Q: The target is acyl carrier protein from the Bacteroidota/Chlorobiota group: MEDKFIDALKEALEMEDQEINFDDNFRDYDTWDSLSRLSLIAVLDSEFDVQIEDAKFAKLITVRDLYNAVVPTE

The starting nanobody, numbered sequentially, is: QVQLVESGGGLVQAGGSLRLSCTASGRTSSLRPMAWFRQAPGKEREFLATVFFRRGRTYYMDSVKGRFTISRDKGKNTVYLQMDSLKPEDTAVYYCTARVERRGGDLYWGQGTQVTVSS

Folding the sequences together gives this model.
């Protein structure tokens, strides 16, 4: 599950050659922009069947926050 | 100087098909057309589809999934949008967008191409 999520995130952000740390603020990545945001939302919907509302997405800061919104621990 | 040029728009009957293309030109070889948007009169610009740079995987919004296909040429300088089973609701100005490979920032936009689907 984590591997699938990380692969999806790397592809959406064009970071396939880089490591992603769960404590990173994903908006600080060099590839973050308005297209990356939209692309990420589409990837998460397609791969995980999750639609994150704009208000909820705005509150997510770290990669861990994003992961927990996509793959609930329960 | 960087330009994105969309083409292939036009008038088509409902149920028909169109193929749009978007070619990046200018001095930067790292600029990649990657996505399509559209804007209907009185509506906000709508994201439709993207093709990712390295692996070429494609993703679509629900409104066009199964009807539209995004693709790109081998040189990654041109992106296409094959539009099948067109509906009057698809009437809009269609825009491609591009960005510098592996770098976030300002997106580059084309001037748009009009697609009109008659009932």
């Amino acid at each position: 599950m984590e591997d699938k999520f990380i692969d999806a995130l790397k592809e959406a952000l064009e970071m396939e050659d880089q490591e992603i740390n769960f404590d990173d603020n994903f908006r600080d990545y060099d590839t973050w922009d308005s297209l990356s945001r939209l692309s990420l939302i589409a990837v998460l919907d397609s791969e995980f069947d999750v639609q994150i509302e704009d208000a909820k997405f705005a509150k997510l800061i770290t990669v861990r926050d994003l992961y927990n919104a996509v793959v609930p621990t329960e | 100087q960087v330009q994105l040029v969309e083409s292939g728009g036009g008038l088509v009957q409902a149920g028909g098909s169109l193929r749009l293309s978007c070619t990046a030109s200018g001095r930067t070889s790292s600029l990649r057309p990657m996505a399509w948007f559209r804007q209907a009169p009185g509506k906000e610009r709508e994201f439709l589809a993207t093709v990712f740079f390295r692996r070429g995987r494609t993703y679509y919004m629900d409104s066009v999934k199964g009807r539209f296909t995004i693709s790109r040429d081998k040189g990654k300088n041109t992106v296409y949008l094959q539009m099948d089973s067109l509906k009057p609701e698809d009437t809009a100005v269609y825009y491609c967008t591009a960005r510098v490979e592996r770098r976030g920032g300002d997106l580059y936009w084309g001037q748009g191409t009009q697609v009109t689907v008659s009932s």

A: All structures and effects on binding here are computed, and none has been checked by experiment.

Q: What happens with Phe53Trp in CDR2 and Glu101Gly, Arg103Gly and Gly104Pro in CDR3?

A: The binder's Gly104 makes a backbone hydrogen bond with target Asp30, while the other three only graze the target. This variant ranks lower, so the starting design remains the template, the best so far. No reliable pose emerges, leaving the cause unclear.

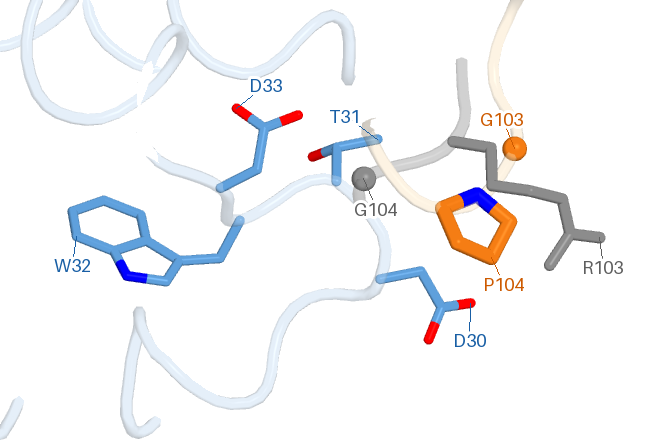
Arg103Gly and Gly104Pro near target Asp30, Thr31 and Asp33, with old side chains gray, new ones orange and target residues blue. Dashes in these pictures mark polar contacts in a single prediction; the text follows the consensus of the predictions, so the two can differ.

Q: What about Thr50Val, Phe52Trp, Tyr59Leu and Thr97Gly?

A: In CDR2, Phe52 rests against target Glu11, Ala12, Ser39 and Val43. Tyr59 hydrogen-bonds to target Glu11 and Glu47 and covers Ala42, Val43 and Ser46. Both threonines make only light contact. The result is a much poorer predicted binder, with no dependable pose. Reshaping both aromatics may spoil their fit against the target's helices.

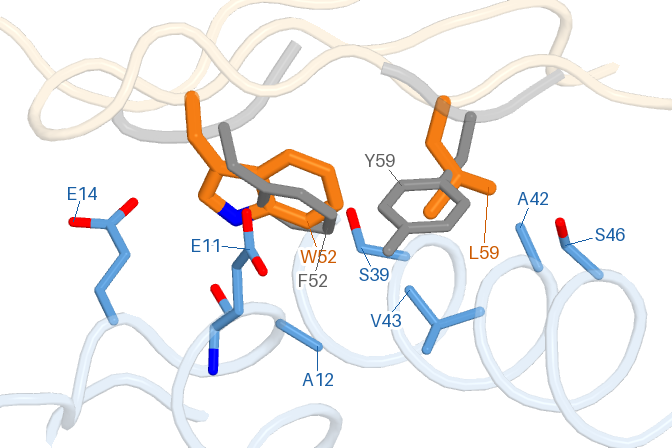
Phe52Trp and Tyr59Leu near target Glu11, Ala12, Ala42 and Val43.

Q: And Arg57Ala with Gly105Ala?

A: Arg57 in CDR2 forms a salt bridge with target Glu11, and Gly105's backbone hydrogen-bonds to target Asp33. The variant is expected to be a weaker binder. Its placement is uncertain, but alanine offers Glu11 no polar partner, which may contribute.

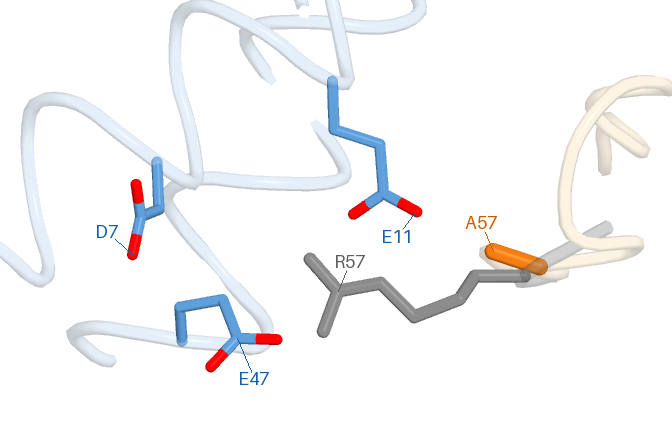
Arg57Ala near target Asp7, Glu11 and Glu47.

Q: How do Arg54Ser, Arg57His, Glu101Ser and Leu107Ile fare?

A: Arg54 and Arg57 pair with target Asp17 and Glu11, respectively. Glu101 brushes target Glu14, and Leu107 in CDR3 contacts target Leu35. This variant ranks lower and has no trustworthy pose. Giving up both arginines could reduce attraction to this acidic target, though no mutation is isolated.

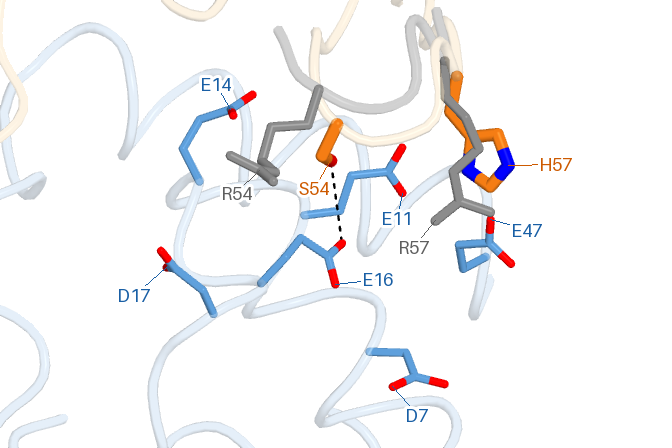
Arg57His and Arg54Ser near target Glu11, Glu16 and Asp17.

Q: What if Arg54His and Arg57His come with Arg99Glu and Gly105Lys?

A: Besides those same arginines and Gly105's bond to target Asp33, this changes Arg99 in CDR3, which bridges target Glu14 and Asp33. It is expected to be a much weaker binder. The pose is unresolved, but glutamate at 99 would plausibly be repelled by those acids.

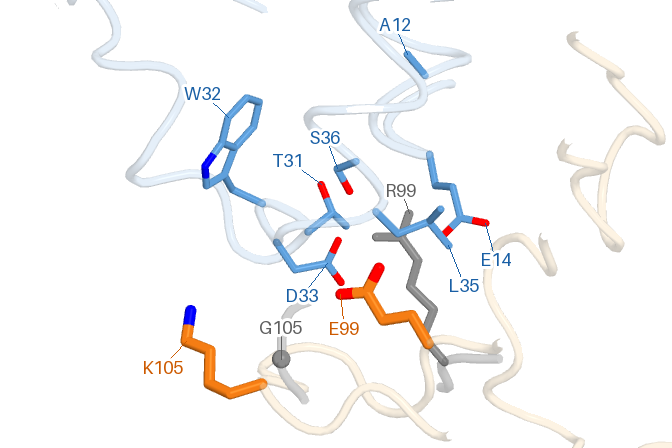
Arg99Glu and Gly105Lys laid onto the template's pose, near target Glu14 and Asp33.

Q: What do Pro33Gln and Gly104Pro do?

A: Pro33 in CDR1 has no steady contact, and Gly104 has its backbone bond to target Asp30. The variant ranks higher and becomes the template. Gln33 lies against target Leu35 and hydrogen-bonds to Ser39, while Pro104 rests on target Asp30. The binder's Arg32 gains a salt bridge with target Glu14, though Phe52 loses Ser39 and Val43. Glutamine's reach and polar tip may explain the gain, but the mutations are not separated.

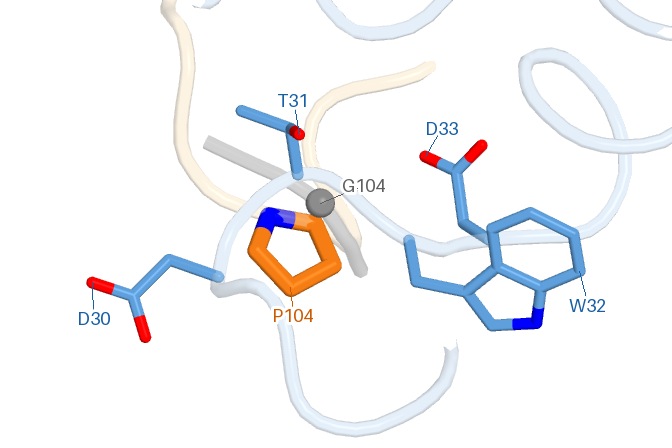
Gly104Pro near target Asp30, Thr31 and Asp33.

Q: From there, what about Arg32His, Gln33Asp, Tyr59Val and Arg102His?

A: Arg32 and Arg102 pair with target Glu14 and Asp17, Gln33 contacts target Leu35 and Ser39, and Tyr59 covers Ala42, Val43 and Ser46. This is a far poorer predicted binder. The pose shifts, the histidines make hydrogen bonds in place of salt bridges, and Val59 misses Ser46. The binder's new aspartate sits near target Glu14, so repulsion probably adds to the cost.

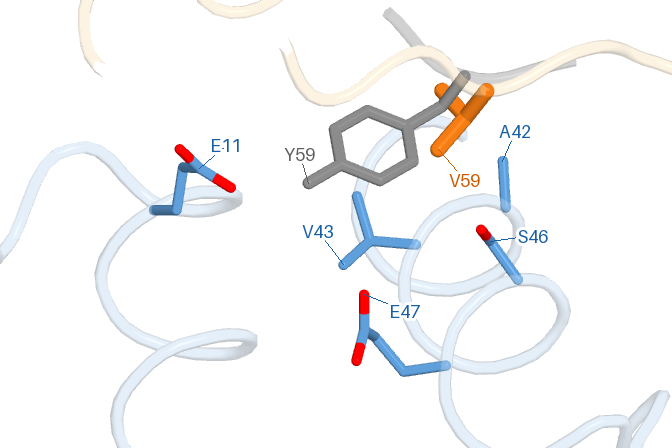
Tyr59Val near target Ala42, Val43 and Ser46.

Q: And Phe52Tyr, Arg55Thr, Arg57His and Arg99Asn?

A: In this template, Phe52 contacts target Glu11, Ala12 and Glu14. Arg55 grazes target Glu11, Arg57 pairs with it, and Arg99 pairs with target Asp33 beside Leu35. The variant ranks far higher and is the new template.

Tyr52 hydrogen-bonds to the backbone of target Ala12 and reaches Ser39 and Val43. His57 and Asn99 hydrogen-bond to target Glu11 and Asp33, respectively, and Thr55 has no steady contact. Arg32 now also bridges target Asp33. Well-placed neutral groups can apparently replace some arginines, although the credit belongs to the set; Arg57His also appears in lower-ranking variants.

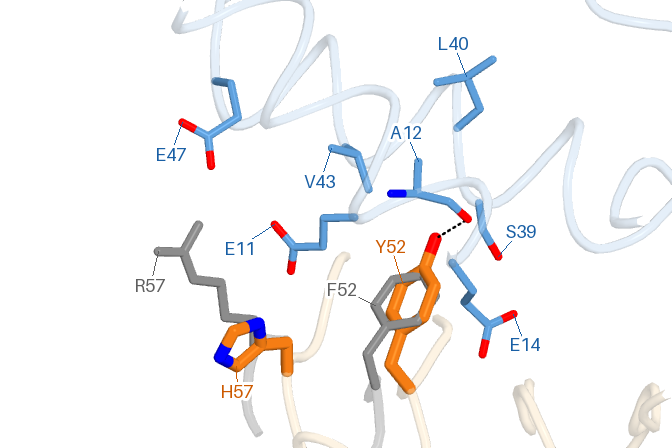
Phe52Tyr and Arg57His near target Glu11, Ala12, Ser39 and Val43.

Q: What comes of Tyr59Asn with Asn99Met?

A: Tyr59 bonds to target Glu11 and covers Ala42, Val43 and Ser46, while Asn99 bonds to target Asp33 and touches Leu35. A much weaker binder is expected, and no firm pose is found. Asparagine lacks the ring's broad surface, and methionine's side chain cannot donate a hydrogen bond, so either could matter.

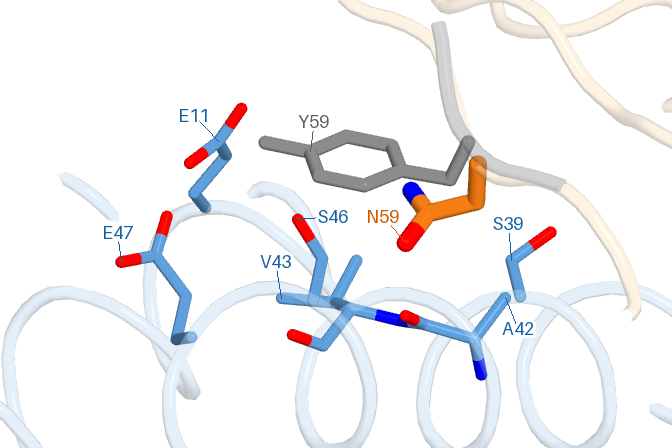
Tyr59Asn laid onto the template's pose, near target Glu11, Ala42, Val43 and Ser46.

Q: How about Leu31Ile and Pro104Ala?

A: Neither Leu31 in CDR1 nor Pro104 steadily touches the target in this template. The variant ranks about the same, and the template is kept. The new residues also make no lasting contact, which likely explains the tolerance, despite some rearranged contacts elsewhere.

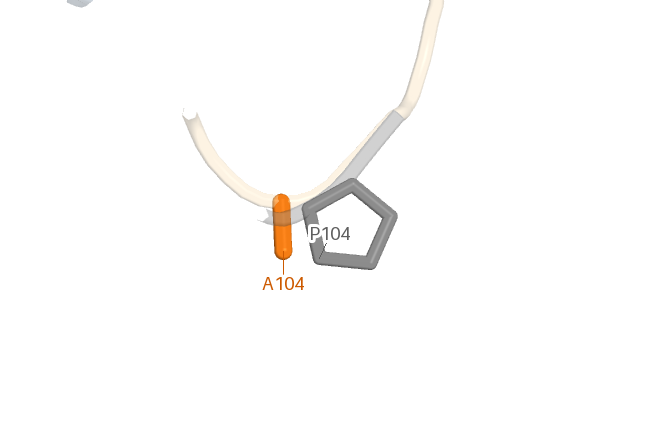
Pro104Ala, with no target residue close enough to be drawn.

Q: What about Gln33Ala, Tyr59Thr, Ala98Ser and Asn99Tyr?

A: Gln33 now hydrogen-bonds to target Glu14, Ser36 and Ser39. Tyr59 spans target Glu11 and the Val43 patch, Ala98 skims Leu35, and Asn99 bonds to Asp33. This variant ranks far lower. No pose is dependable, but alanine cannot make glutamine's side-chain bonds, and threonine probably covers too little of the patch.

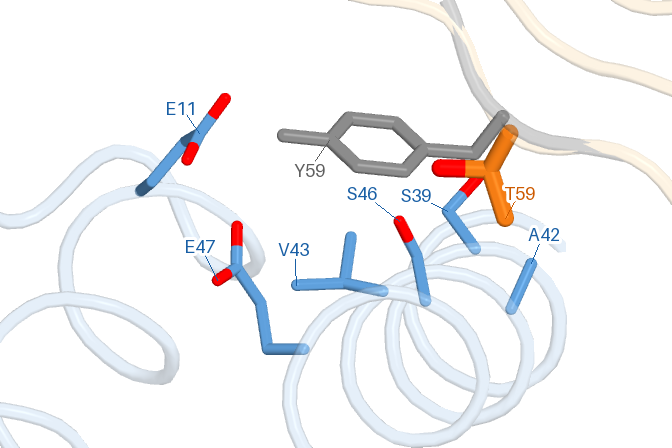
Tyr59Thr laid onto the template's pose, near target Glu11, Ala42, Val43 and Ser46.

Q: And Arg32Tyr with Gln33Glu, both in CDR1?

A: Arg32 bridges target Glu14 and Asp33 and bonds to Ser36 and the Thr31 backbone. Gln33 bonds to target Glu14 and both nearby serines. These mutations give a much poorer predicted binder without a reliable pose. Removing a positive charge and adding a negative one beside Glu14 is a likely cause.

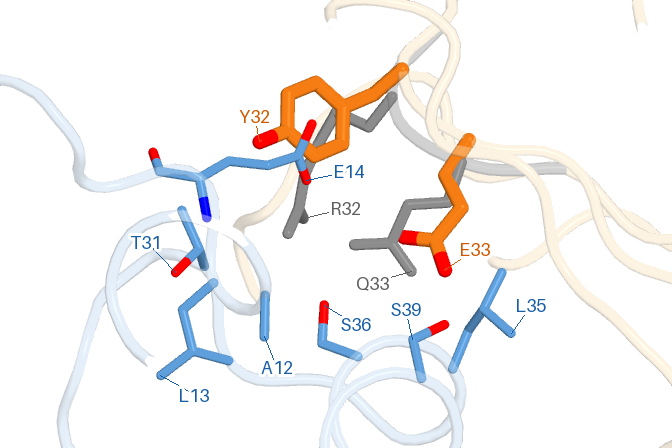
Arg32Tyr and Gln33Glu laid onto the template's pose, near target Glu14, Ser36 and Ser39.

Q: What does Arg32Thr do alongside Thr50Ser?

A: Arg32 holds target Glu14 and Asp33, and Thr50 in CDR2 now touches and hydrogen-bonds to target Ser39. The variant ranks much lower, with its placement unresolved. Serine keeps a hydroxyl, so losing arginine's charge and reach seems the likelier explanation, though that is not isolated.

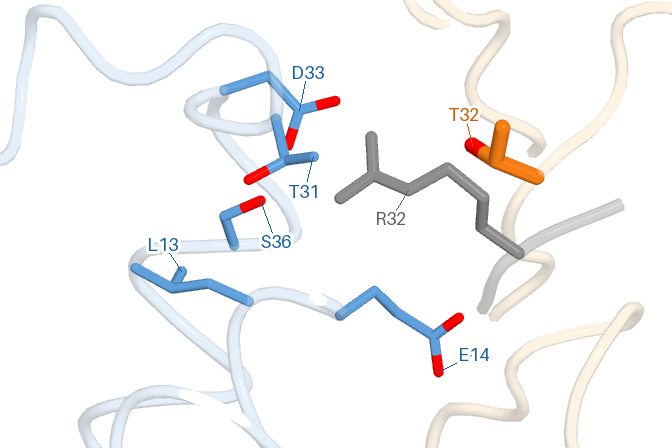
Arg32Thr near target Glu14, Thr31, Asp33 and Ser36.

Q: What about Thr50Ile, Tyr52Trp, Tyr59Phe and Leu107Phe?

A: Thr50, Tyr52 and Tyr59 hydrogen-bond to target Ser39, the Ala12 backbone and Glu11, respectively, and Leu107 contacts target Leu35. The variant is expected to be a far weaker binder. The pose shifts, all three CDR2 positions lose steady contact, and Phe107 only skims Leu35. The missing hydroxyls, the extra bulk or both may be responsible.

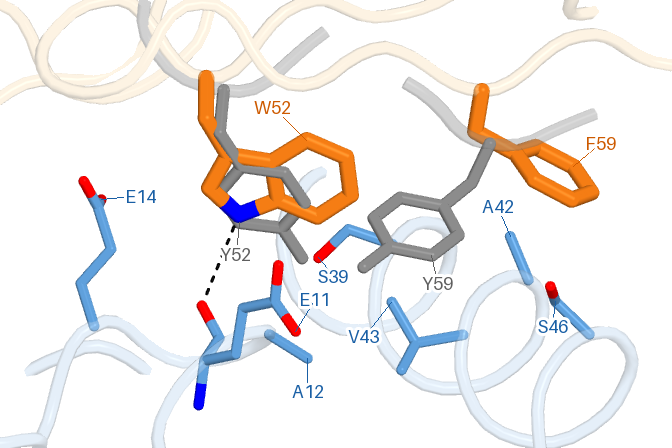
Tyr52Trp and Tyr59Phe near target Glu11, Ala12, Ser39 and Val43.

Q: And Tyr59Leu with Leu107Thr?

A: Tyr59 bonds to target Glu11 and covers the Val43 patch, while Leu107 leans on target Leu35. This ranks far lower and yields no convincing pose. Both substitutions shrink side chains that cover nonpolar surface, and leucine cannot replace tyrosine's hydrogen bond, which may account for the drop.

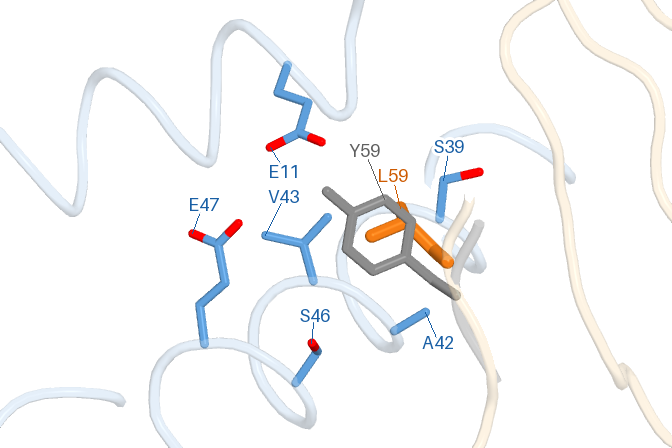
Tyr59Leu near target Glu11, Ala42, Val43 and Ser46.

Q: How do Tyr52Arg, Tyr59Leu, Ala98Ile and Asn99Glu fare?

A: The tyrosines bond to the target's Ala12 backbone and Glu11, and both touch Val43. Ala98 grazes target Leu35, and Asn99 bonds to Asp33. The result is a much poorer predicted binder. In a shifted pose, Arg52 keeps the Ala12 bond and pairs with target Glu14, but Arg32 loses that salt bridge. Leu59 no longer reaches Glu11, and Ile98 still only grazes Leu35. Glu99 bonds to target Ser34 but sits near Asp33, suggesting repulsion.

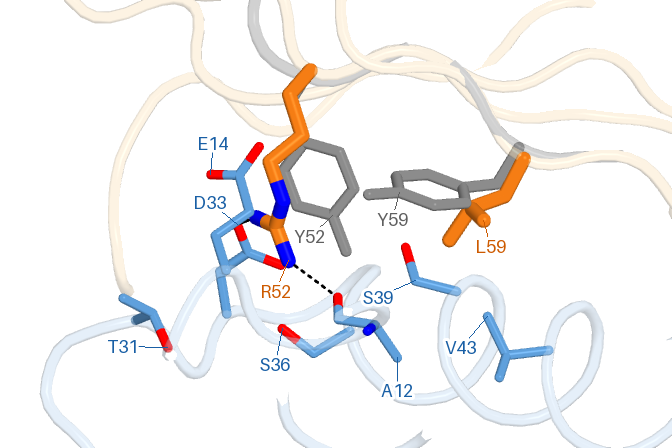
Tyr52Arg and Tyr59Leu, with the old binder laid onto the new pose, near target Ala12, Glu14, Ser39 and Val43.

Q: Which design is best overall?

A: The template carrying Pro33Gln, Phe52Tyr, Arg55Thr, Arg57His, Arg99Asn and Gly104Pro ranks far higher than the start and has a confidently modeled interface: QVQLVESGGGLVQAGGSLRLSCTASGRTSSLRQMAWFRQAPGKEREFLATVYFRTGHTYYMDSVKGRFTISRDKGKNTVYLQMDSLKPEDTAVYYCTANVERRPGDLYWGQGTQVTVSS

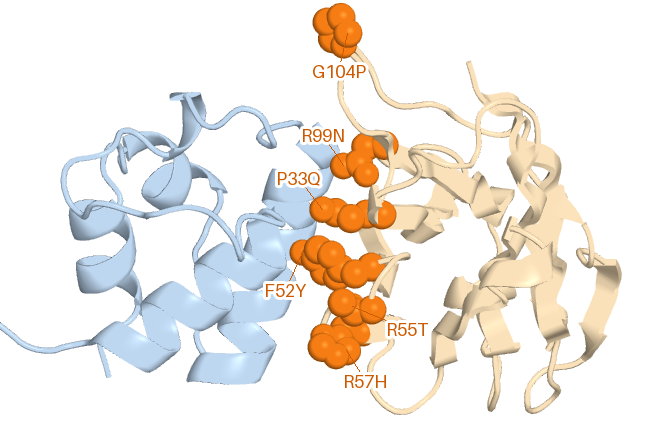
The final complex, with the target pale blue, the binder pale orange and side chains that differ from the start as orange spheres.

Q: What does this target want from a binder?

A: The predictions favor a long, positive side chain at binder position 32, reaching target Glu14 and Asp33. Around it they favor neutral hydrogen bonders: Gln33 for target Glu14, Ser36 and Ser39, Thr50 for Ser39, His57 for Glu11 and Asn99 for Asp33.

Tyrosine suits positions 52 and 59, where the rings cover the target's helices around Val43 while hydrogen-bonding to the Ala12 backbone and Glu11. Every variant replacing Tyr59 ranks far lower. The binder's Ala35 and Leu107 supply nonpolar contact with target Leu35, as framework Phe37 and Phe47 do with Leu38. Positions 31 and 104 appear to tolerate modest changes.

The predictions argue against acids at binder positions 33 and 99, tryptophan at 52, and losing Arg32 or Tyr59. Because every variant combines mutations, these preferences remain inferences.